Interviewer: The target is a DUF5655 domain-containing protein from Mycobacteriaceae, possibly just one domain of it: MTVVDDWQRTCSEFRIEEIWTGVFASGFGEVGDGRSFSFHTEQHRLVVDIYRPRLAGPVPHDEDVVARGSRHLFEIDVTDERSLAAAVRDVVSGLTR

The starting antibody Fv, numbered sequentially along each chain, is: VH: QVQLVQSGAEVKKPGSSVKVSCKASGGTGIFQVFSWVRQAPGQGLEWMGWILPYDGRTNYAQKFQGRVIITADESSNTAYMELNSLKSEDTAVYYCAKKEDDEDGYMVPLDLLDLDIWGQGTMVTVSS VL: DIVLTQTPLSLPVSLGDQASISCRSSQSVLEDDWLTNIHWYLQKPGQSPKLLIYKISDRASGVPDRFSGSGSGTDFTLKISRVEAEDLGVYFCSQVDEYLRITFGAGTKLELK

In silico complex, binder last:
């Protein structure tokens, strides 16, 4: 039996739970440390909100936002799921370092 | 190199209001958070509130809730702090301060709020 | 609001001494485990505060390596390995609470004996 299996059990991973591509792209997911996020496109930008862990209700409110970031879309193909997901991951990573 | 430049010193009577401005110059991102911190003579630092100009979200220390109004003009990169119903104990130096932007300049981690960049301070004296 | 308790409130030193300043947070780590960071500032006489250490132990740009931060949970320490004249002033810790409000400690005045 190895110790590696025990410590890996407690790690969470970044994941996008829902993603909708297009000109008005949006979605949400998990950072991996108990915080969730949502994203949407707005005025040629990808905007990402990071929410506090353990939300009081099912819908996050403005006061639940603990980090916010954006990135200009001119080099991001929001109709391509992999391109959009990579951009979302990059913004979330920058906000949670 | 970002700099915060504040409006000049003010002398006010009790019961009046003061509005201090804070202009950011240099390559700053659109999600700049401006904090206001005051320091009475010989005393420590007292955080008053912050504003995120992108969407106008504000957050105030409970002590100042109802007396302080923080606003921003995103187009001029300027934040304002207005303190109403002034008393002599409001005599202090008022600082604006912000976190230095990440390399992208578009990230605002509101859960850290380390204040790397400080204005020069604005002395507000409240006396009769 | 959280409370940051700094000790000592005054720390008399000689130049070249090692100095140690403590900051204790009232913020519970059981429910606020994502808010475990603190920051340290120095305010020299007649100047605006200056960030020294952020995220517990990361030195801000231009801060000499004689400054170090450590700690976890609710207990944090700033150390100066060899005090220089330019280090004199008031040191403040700060922390963000679960409502994203900033609290400062009361300050520790580092001064010559």
């Amino acid at each position: 039996m190895t110790v590696v299996d025990d410590w890996q059990r407690t790690c969470s991973e970044f994941r996008i739970e829902e993603i909708w591509t297009g000109v008005f792209a949006s979605g949400f997911g998990e950072v991996g440390d108990g915080r969730s996020f949502s994203f949407h496109t707005e005025q040629h930008r990808l905007v990402v909100d990071i929410y506090r862990p353990r939300l009081a209700g099912p819908v996050p409110h403005d006061e639940d936002v603990v980090a916010r970031g954006s990135r200009h879309l001119f080099e991001i193909d929001v109709t391509d799921e992999r391109s959009l997901a990579a951009a979302v991951r990059d913004v979330v990573s920058g906000l949670t370092r | 190199q970002v700099q915060l430049v504040q409006s000049g010193a003010e002398v006010k009577k009790p019961g009046s209001s003061v509005k201090v401005s804070c202009k950011a110059s240099g390559g700053t991102g659109i999600f700049q958070v401006f904090s206001w911190v005051r320091q009475a003579p010989g005393q420590g630092l007292e955080w008053m509130g912050w504003i995120l100009p992108y969407d106008g979200r504000t957050n105030y220390a409970q002590k100042f809730q109802g007396r302080v109004i923080i606003t921003a003009d995103e187009s001029s990169n300027t934040a304002y702090m207005e303190l109403n119903s002034l008393k002599s104990e409001d005599t202090a130096v008022y600082y604006c301060a912000k976190k230095e932007d990440d390399e992208d300049g578009y990230m605002v981690p509101l859960d850290l709020l380390d204040l790397d960049i400080w204005g020069q301070g604005t002395m507000v004296t409240v006396s009769s | 609001d959280i409370v940051l308790t700094q000790t000592p409130l005054s720390l008399p030193v000689s130049l070249g001494d090692q100095a140690s300043i403590s900051c204790r947070s009232s913020q519970s780590v059981l429910e606020d485990d994502w808010l475990t960071n603190i920051h340290w500032y120095l305010q020299k006489p007649g100047q605006s505060p200056k960030l020294l250490i952020y995220k517990i132990s990361d030195r801000a740009s231009g801060v000499p390596d004689r400054f170090s931060g450590s700690g976890s949970g609710t207990d944090f320490t700033l150390k100066i390995s060899r005090v220089e004249a330019e280090d004199l002033g008031v040191y403040f810790c700060s922390q963000v609470d679960e409502y994203l409000r900033i609290t400062f400690g009361a300050g520790t005045k580092l001064e010559l004996k």

Designer: Every structure and binding outcome here comes from computation, not from measurement.

Interviewer: The first trial changes heavy aspartate 104 to leucine and heavy valine 108 to methionine. Asp104 has no lasting contact, while Val108 pairs backbones with target Arg68. How does predicted binding respond?

Designer: It erodes sharply. The antibody has no reliable placement, and either change could be responsible.

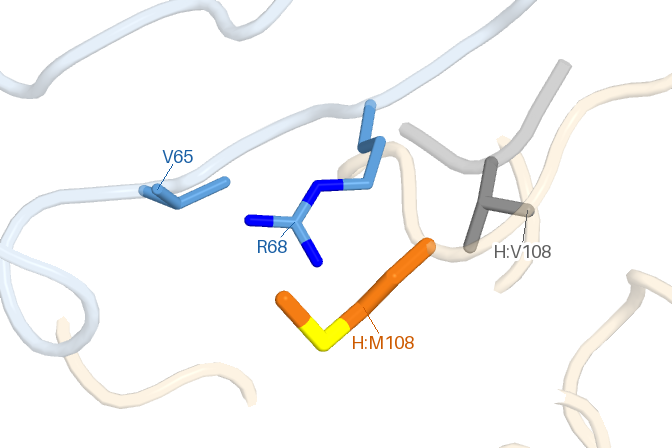
Heavy valine 108 to methionine near target Val65 and Arg68, with old side chains gray, new ones orange and target residues blue. Here and below, any dashes link polar atoms that lie close in one sampled model; the description keeps to bonds found in a majority of the models.

Interviewer: Would heavy aspartate 55 to glutamate with light leucine 100 to tryptophan improve the working design? Asp55 forms a salt bridge with target Arg68, and Leu100 rests on target Val66.

Designer: No, it's a large predicted setback, with no dependable binding arrangement. Both side chains grow, so crowding is possible.

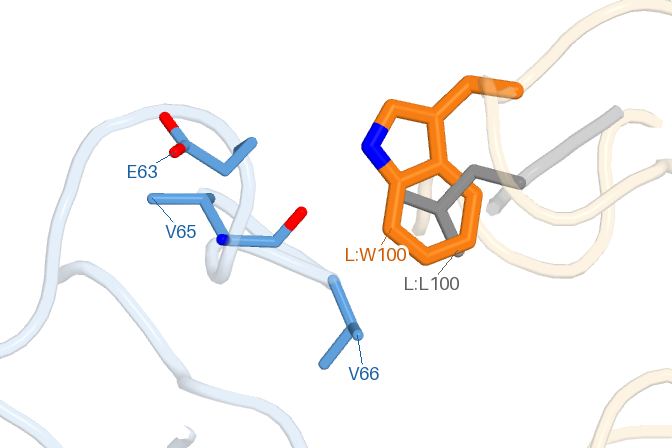
Light leucine 100 to tryptophan near target Glu63, Val65 and Val66.

Interviewer: Heavy Leu110 meets target Val66 through both backbone hydrogen bonding and packing. Is the leucine 110 to serine variant predicted to bind less well?

Designer: Yes, far less well in the prediction, and its placement is uncertain. Serine keeps the backbone, so the missing hydrophobic side chain probably matters.

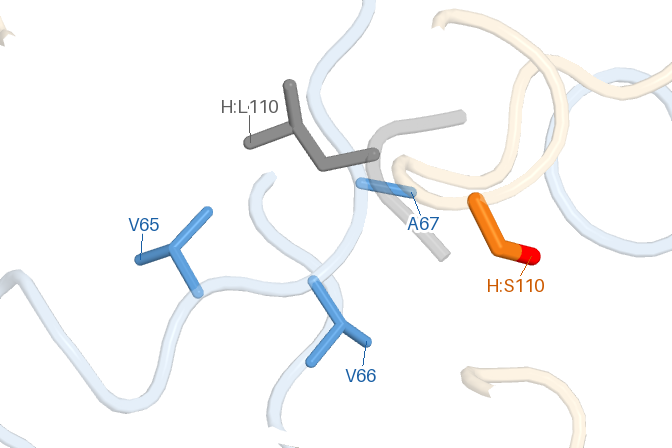
Heavy leucine 110 to serine, overlaid on the earlier pose, near target Val65, Val66 and Ala67.

Interviewer: Take heavy aspartate 55 to threonine, tyrosine 106 to proline and aspartate 111 to proline. Asp55 bridges to target Arg68 and Asp111 to target Arg35. Tyr106 lies against target Arg45, and positions 106 and 111 pair backbones with target Ser70 and Val66. What happens?

Designer: Predicted binding falls steeply, leaving no trustworthy complex. Proline lacks a backbone NH and could disrupt that pairing, though no change is isolated.

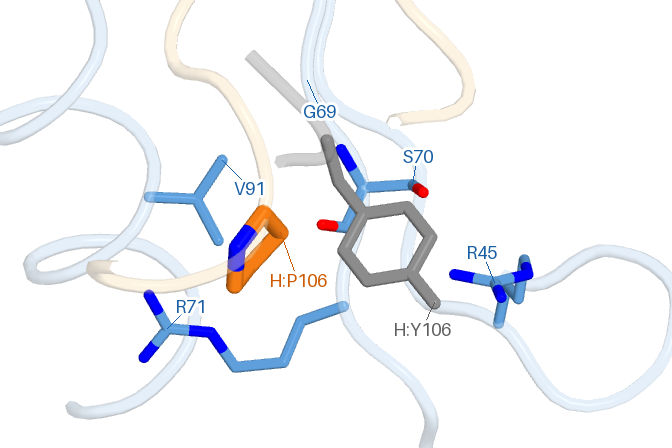
Heavy tyrosine 106 to proline, overlaid on the earlier pose, near target Arg45 and Ser70.

Interviewer: Would heavy tyrosine 106 to alanine, light glutamate 31 to aspartate and light tryptophan 34 to glycine be an improvement? Besides Tyr106's contacts, Glu31 has a backbone hydrogen bond with target Arg54, and Trp34 covers target Arg52, Pro53 and Val66.

Designer: No, a predicted setback. Ala106 keeps the backbone bond but leaves Arg45, both light positions lose contact, and heavy Asp111's salt bridge goes. Losing tryptophan's broad surface may contribute.

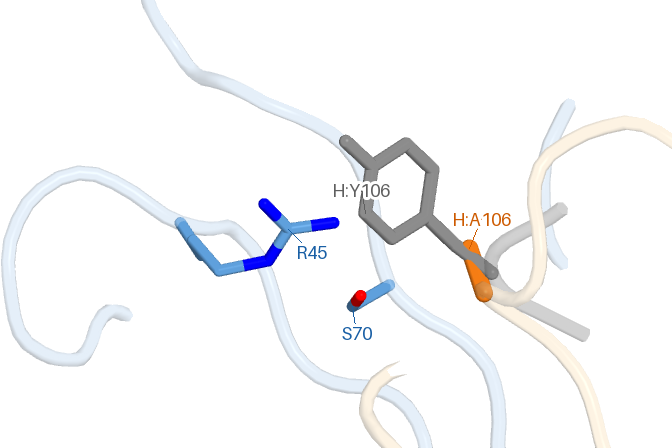
Heavy tyrosine 106 to alanine near target Arg45 and Ser70.

Interviewer: With light leucine 100 changed to serine, at the contact with target Val66, is the antibody expected to bind less well?

Designer: Yes, much less well, the model suggests, with no settled position. A small polar residue probably cannot cover that valine.

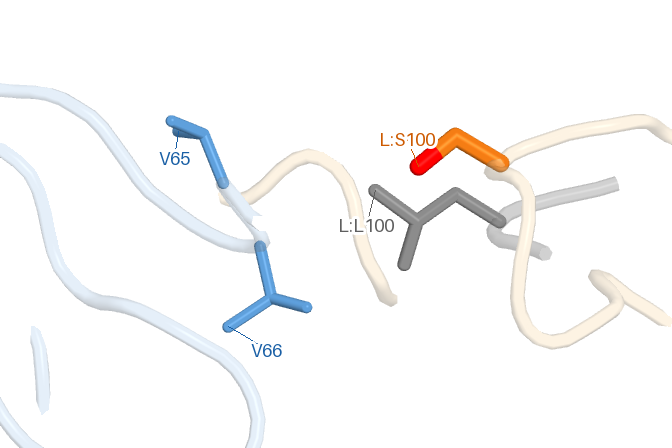
Light leucine 100 to serine near target Val65 and Val66.

Interviewer: What about heavy tyrosine 106 to alanine with heavy leucine 110 to tyrosine, at the contacts with target Arg45, Ser70 and Val66?

Designer: Predicted binding erodes badly, and no convincing complex forms. Ala106 allowed one earlier, so I suspect the bulky Tyr110.

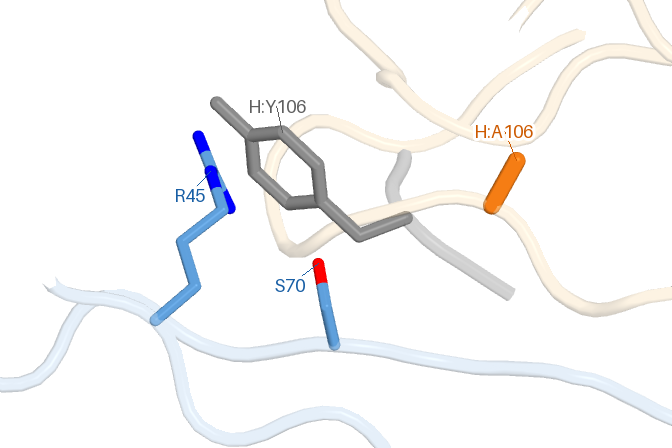
Heavy tyrosine 106 to alanine, overlaid on the earlier pose, near target Arg45 and Ser70.

Interviewer: Would heavy phenylalanine 31 to tyrosine, heavy tyrosine 106 to threonine and light aspartate 32 to asparagine improve things? Phe31 lies across target Arg68, Gly69 and Ser70, Tyr106 meets Arg45 and Ser70, and Asp32 grazes target Arg54.

Designer: Yes, a predicted improvement, and all three enter the working design. Tyr31 stays on Arg68 and Gly69, while Asn32 has no stable contact. Thr106 leaves Arg45 but adds a hydrogen bond to Ser70's backbone. That may help, but the credit can't be separated.

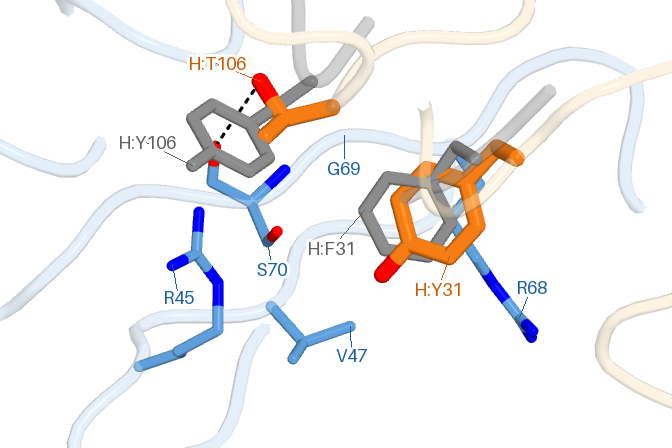
Heavy tyrosine 106 to threonine and phenylalanine 31 to tyrosine near target Arg45, Arg68, Gly69 and Ser70.

Interviewer: Is a variant with heavy threonine 106 to glycine, heavy proline 109 to tyrosine and light tryptophan 34 to glycine predicted to bind less well? Thr106 bonds to target Ser70, Pro109 brushes target Val66 and Ala67, and Trp34 covers target Arg52, Pro53 and Val66.

Designer: Yes, far less well by prediction, without a reliable placement. The glycines remove side chains and may loosen both loops.

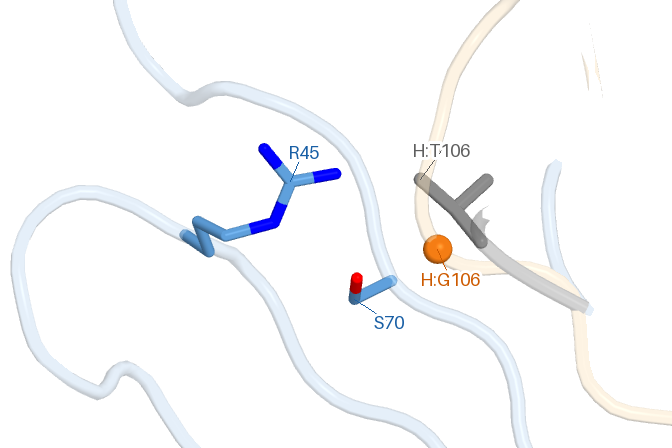
Heavy threonine 106 to glycine near target Arg45 and Ser70.

Interviewer: How does heavy leucine 110 to threonine, against target Val66, change modelled binding?

Designer: Predicted binding drops heavily, and the arrangement is again uncertain. Like serine, threonine is probably too short and polar.

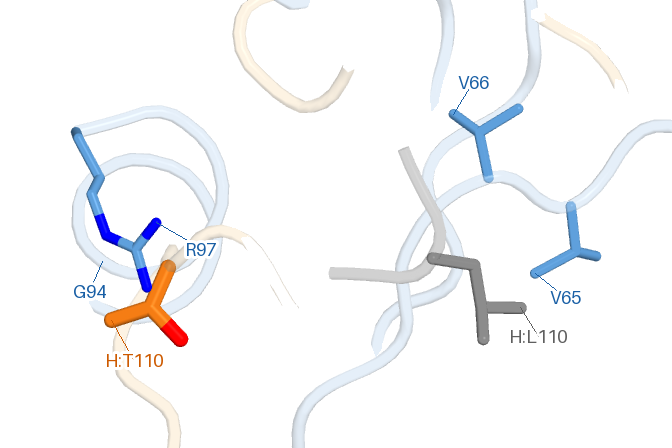
Heavy leucine 110 to threonine, overlaid on the earlier pose, near target Val65 and Val66.

Interviewer: Heavy Asp111 has its salt bridge to target Arg35 and backbone bond to Val66. Would aspartate 111 to tyrosine be an improvement?

Designer: Yes, the prediction improves, and we carry it forward. Tyr111 keeps the backbone bond, packs against target Val66 and Ala67, and hydrogen-bonds to target Leu95's backbone. That apparently outweighs losing the salt bridge and some heavy Tyr31 packing.

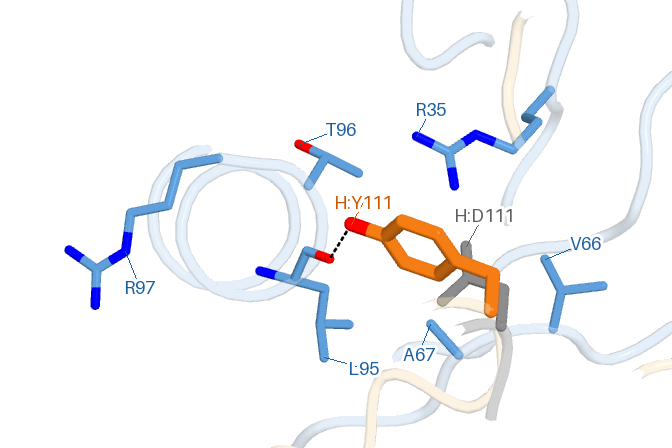
Heavy aspartate 111 to tyrosine near target Arg35, Val66, Ala67 and Leu95.

Interviewer: With light leucine 100 changed to glutamate, beside target Val66, is the antibody predicted to bind less well?

Designer: Yes, it's expected to be far weaker. Glu100 still touches Val66 and gains a salt bridge with target Arg52, but the antibody shifts. Heavy Asp55, Arg57 and Thr106 each lose a bond, so the new charge pair seems to cost more than it brings.

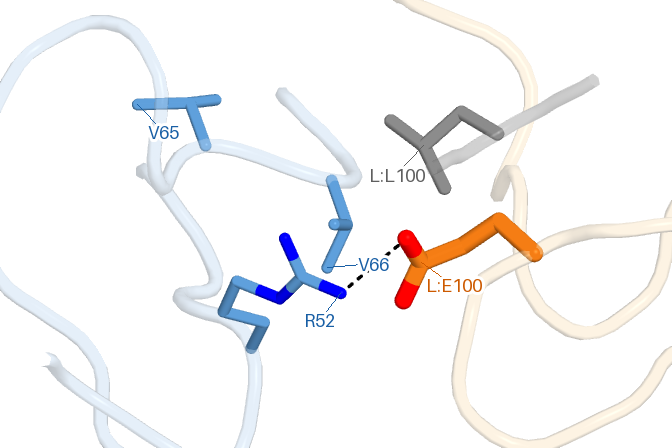
Light leucine 100 to glutamate near target Arg52, Val65 and Val66.

Interviewer: Heavy Arg57 hydrogen-bonds to the backbone of target Asp62, Glu63 and Val65. What does arginine 57 to glycine do?

Designer: It leaves predicted binding about as is, and we keep arginine. Those bonds vanish, while light Asp33 gains a salt bridge with target Arg54. Perhaps that compensates, or the bonds contribute little.

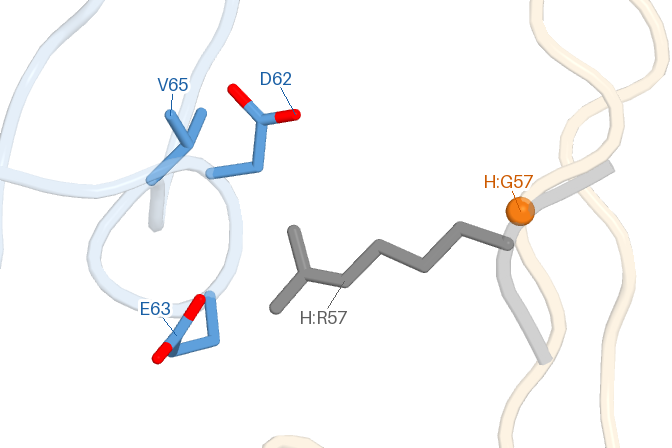
Heavy arginine 57 to glycine near target Asp62, Glu63 and Val65.

Interviewer: Would heavy tyrosine 54 to phenylalanine with heavy leucine 110 to phenylalanine be an improvement? Tyr54 now only skims target Arg68, and Leu110 holds target Val66.

Designer: No, a predicted setback. Phe54 packs against Arg68, and Phe110 spreads over target Val65, Val66 and Ala67. But position 110's backbone bond goes, as do bonds from heavy Asp55 and light Glu31. The ring may disturb the backbone pairing.

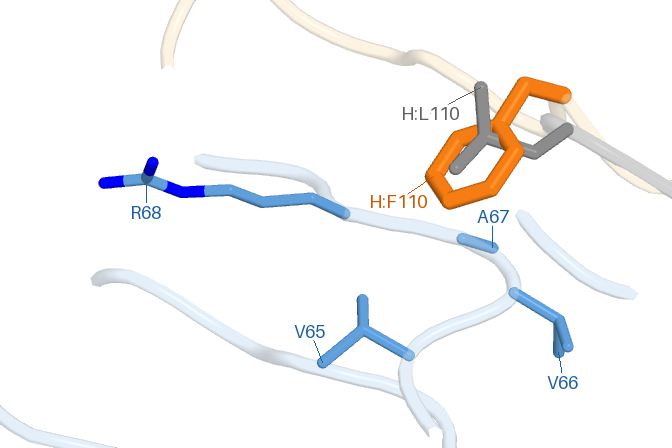
Heavy leucine 110 to phenylalanine near target Val65, Val66 and Ala67.

Interviewer: Heavy Tyr111 contacts target Val66, Ala67 and Leu95. Is the tyrosine 111 to arginine variant expected to bind less well?

Designer: Yes, far less well in the model. Those contacts disappear, and Arg111 sits near target Arg35, where the positive charges probably repel.

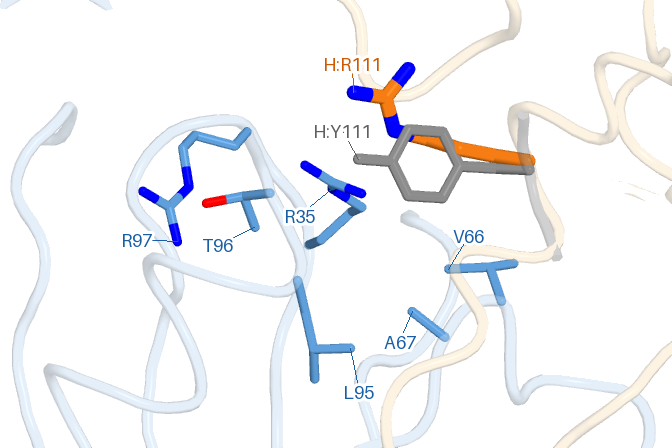
Heavy tyrosine 111 to arginine near target Arg35, Val66, Ala67 and Leu95.

Interviewer: What about heavy proline 109 to lysine and heavy aspartate 116 to serine? Pro109 lightly touches target Val66, Ala67 and Leu95, while Asp116 has no lasting contact.

Designer: They boost predicted binding, and both join the working design, although heavy Asp55's salt bridge goes. Lys109 lies along Leu95 and hydrogen-bonds to the backbone of target Gly94 and Arg97. Lysine suits the exposed carbonyls at a helix end, but Ser116 could also contribute without touching the target.

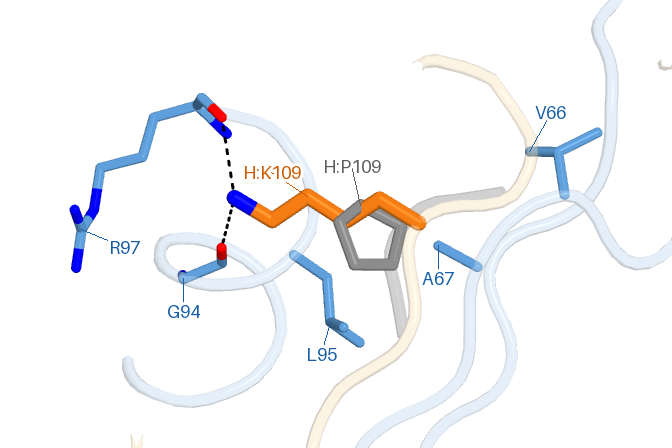
Heavy proline 109 to lysine near target Gly94, Leu95 and Arg97.

Interviewer: Would heavy tyrosine 31 to phenylalanine with heavy lysine 109 to tyrosine be an improvement? Tyr31 covers target Arg68 through Ser70 and hydrogen-bonds to Ser70, while Lys109 holds that helix end.

Designer: No, a predicted setback, even though heavy Asp55's salt bridge returns. Both positions keep their packing, and Tyr109 still bonds to Gly94. The bonds to Ser70 and Arg97 are lost, and either could matter.

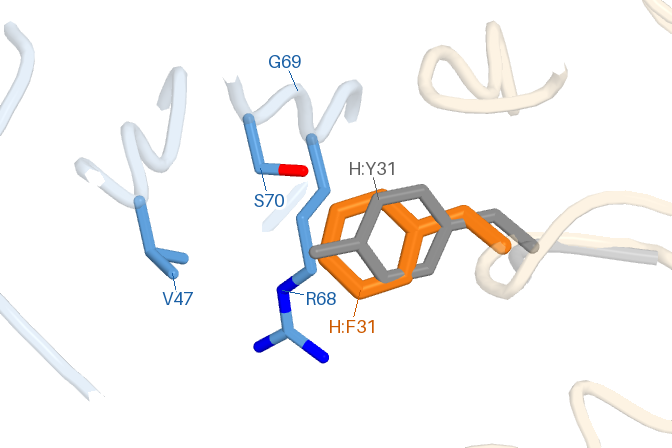
Heavy tyrosine 31 to phenylalanine near target Arg68, Gly69 and Ser70.

Interviewer: Which design is best overall?

Designer: The one carrying heavy Tyr31, Thr106, Lys109, Tyr111 and Ser116 with light Asn32. It is predicted to bind far better than the start, with a confidently modelled interface: VH: QVQLVQSGAEVKKPGSSVKVSCKASGGTGIYQVFSWVRQAPGQGLEWMGWILPYDGRTNYAQKFQGRVIITADESSNTAYMELNSLKSEDTAVYYCAKKEDDEDGTMVKLYLLDLSIWGQGTMVTVSS VL: DIVLTQTPLSLPVSLGDQASISCRSSQSVLENDWLTNIHWYLQKPGQSPKLLIYKISDRASGVPDRFSGSGSGTDFTLKISRVEAEDLGVYFCSQVDEYLRITFGAGTKLELK

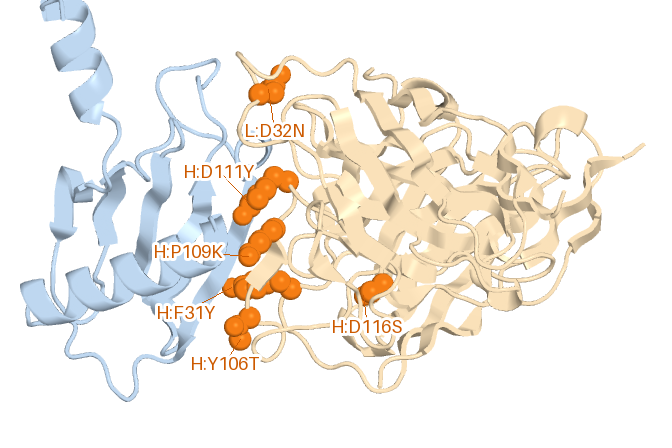
The final complex, with the target pale blue, the antibody pale orange and changed side chains as orange spheres.

Interviewer: What does this target want from a binder?

Designer: The predictions favor a heavy-chain loop whose positions 106, 108 and 110 pair backbones with target Ser70, Arg68 and Val66. They favor hydrophobic cover around Val66, from leucines at heavy 110 and light 100 and probably light Trp34. Tyrosine at heavy 111 adds packing and reaches the target's terminal helix. Heavy Lys109, Thr106 and Tyr31 supply hydrogen bonds, though their support comes only from combined changes. Heavy Arg57 appears dispensable.

They disfavor polar replacements for either leucine and positive charge beside target Arg35. More tentatively, they disfavor large rings at the leucine positions and prolines at heavy 106 and 111. Preserving the fit around Val66 appears to matter more than adding salt bridges.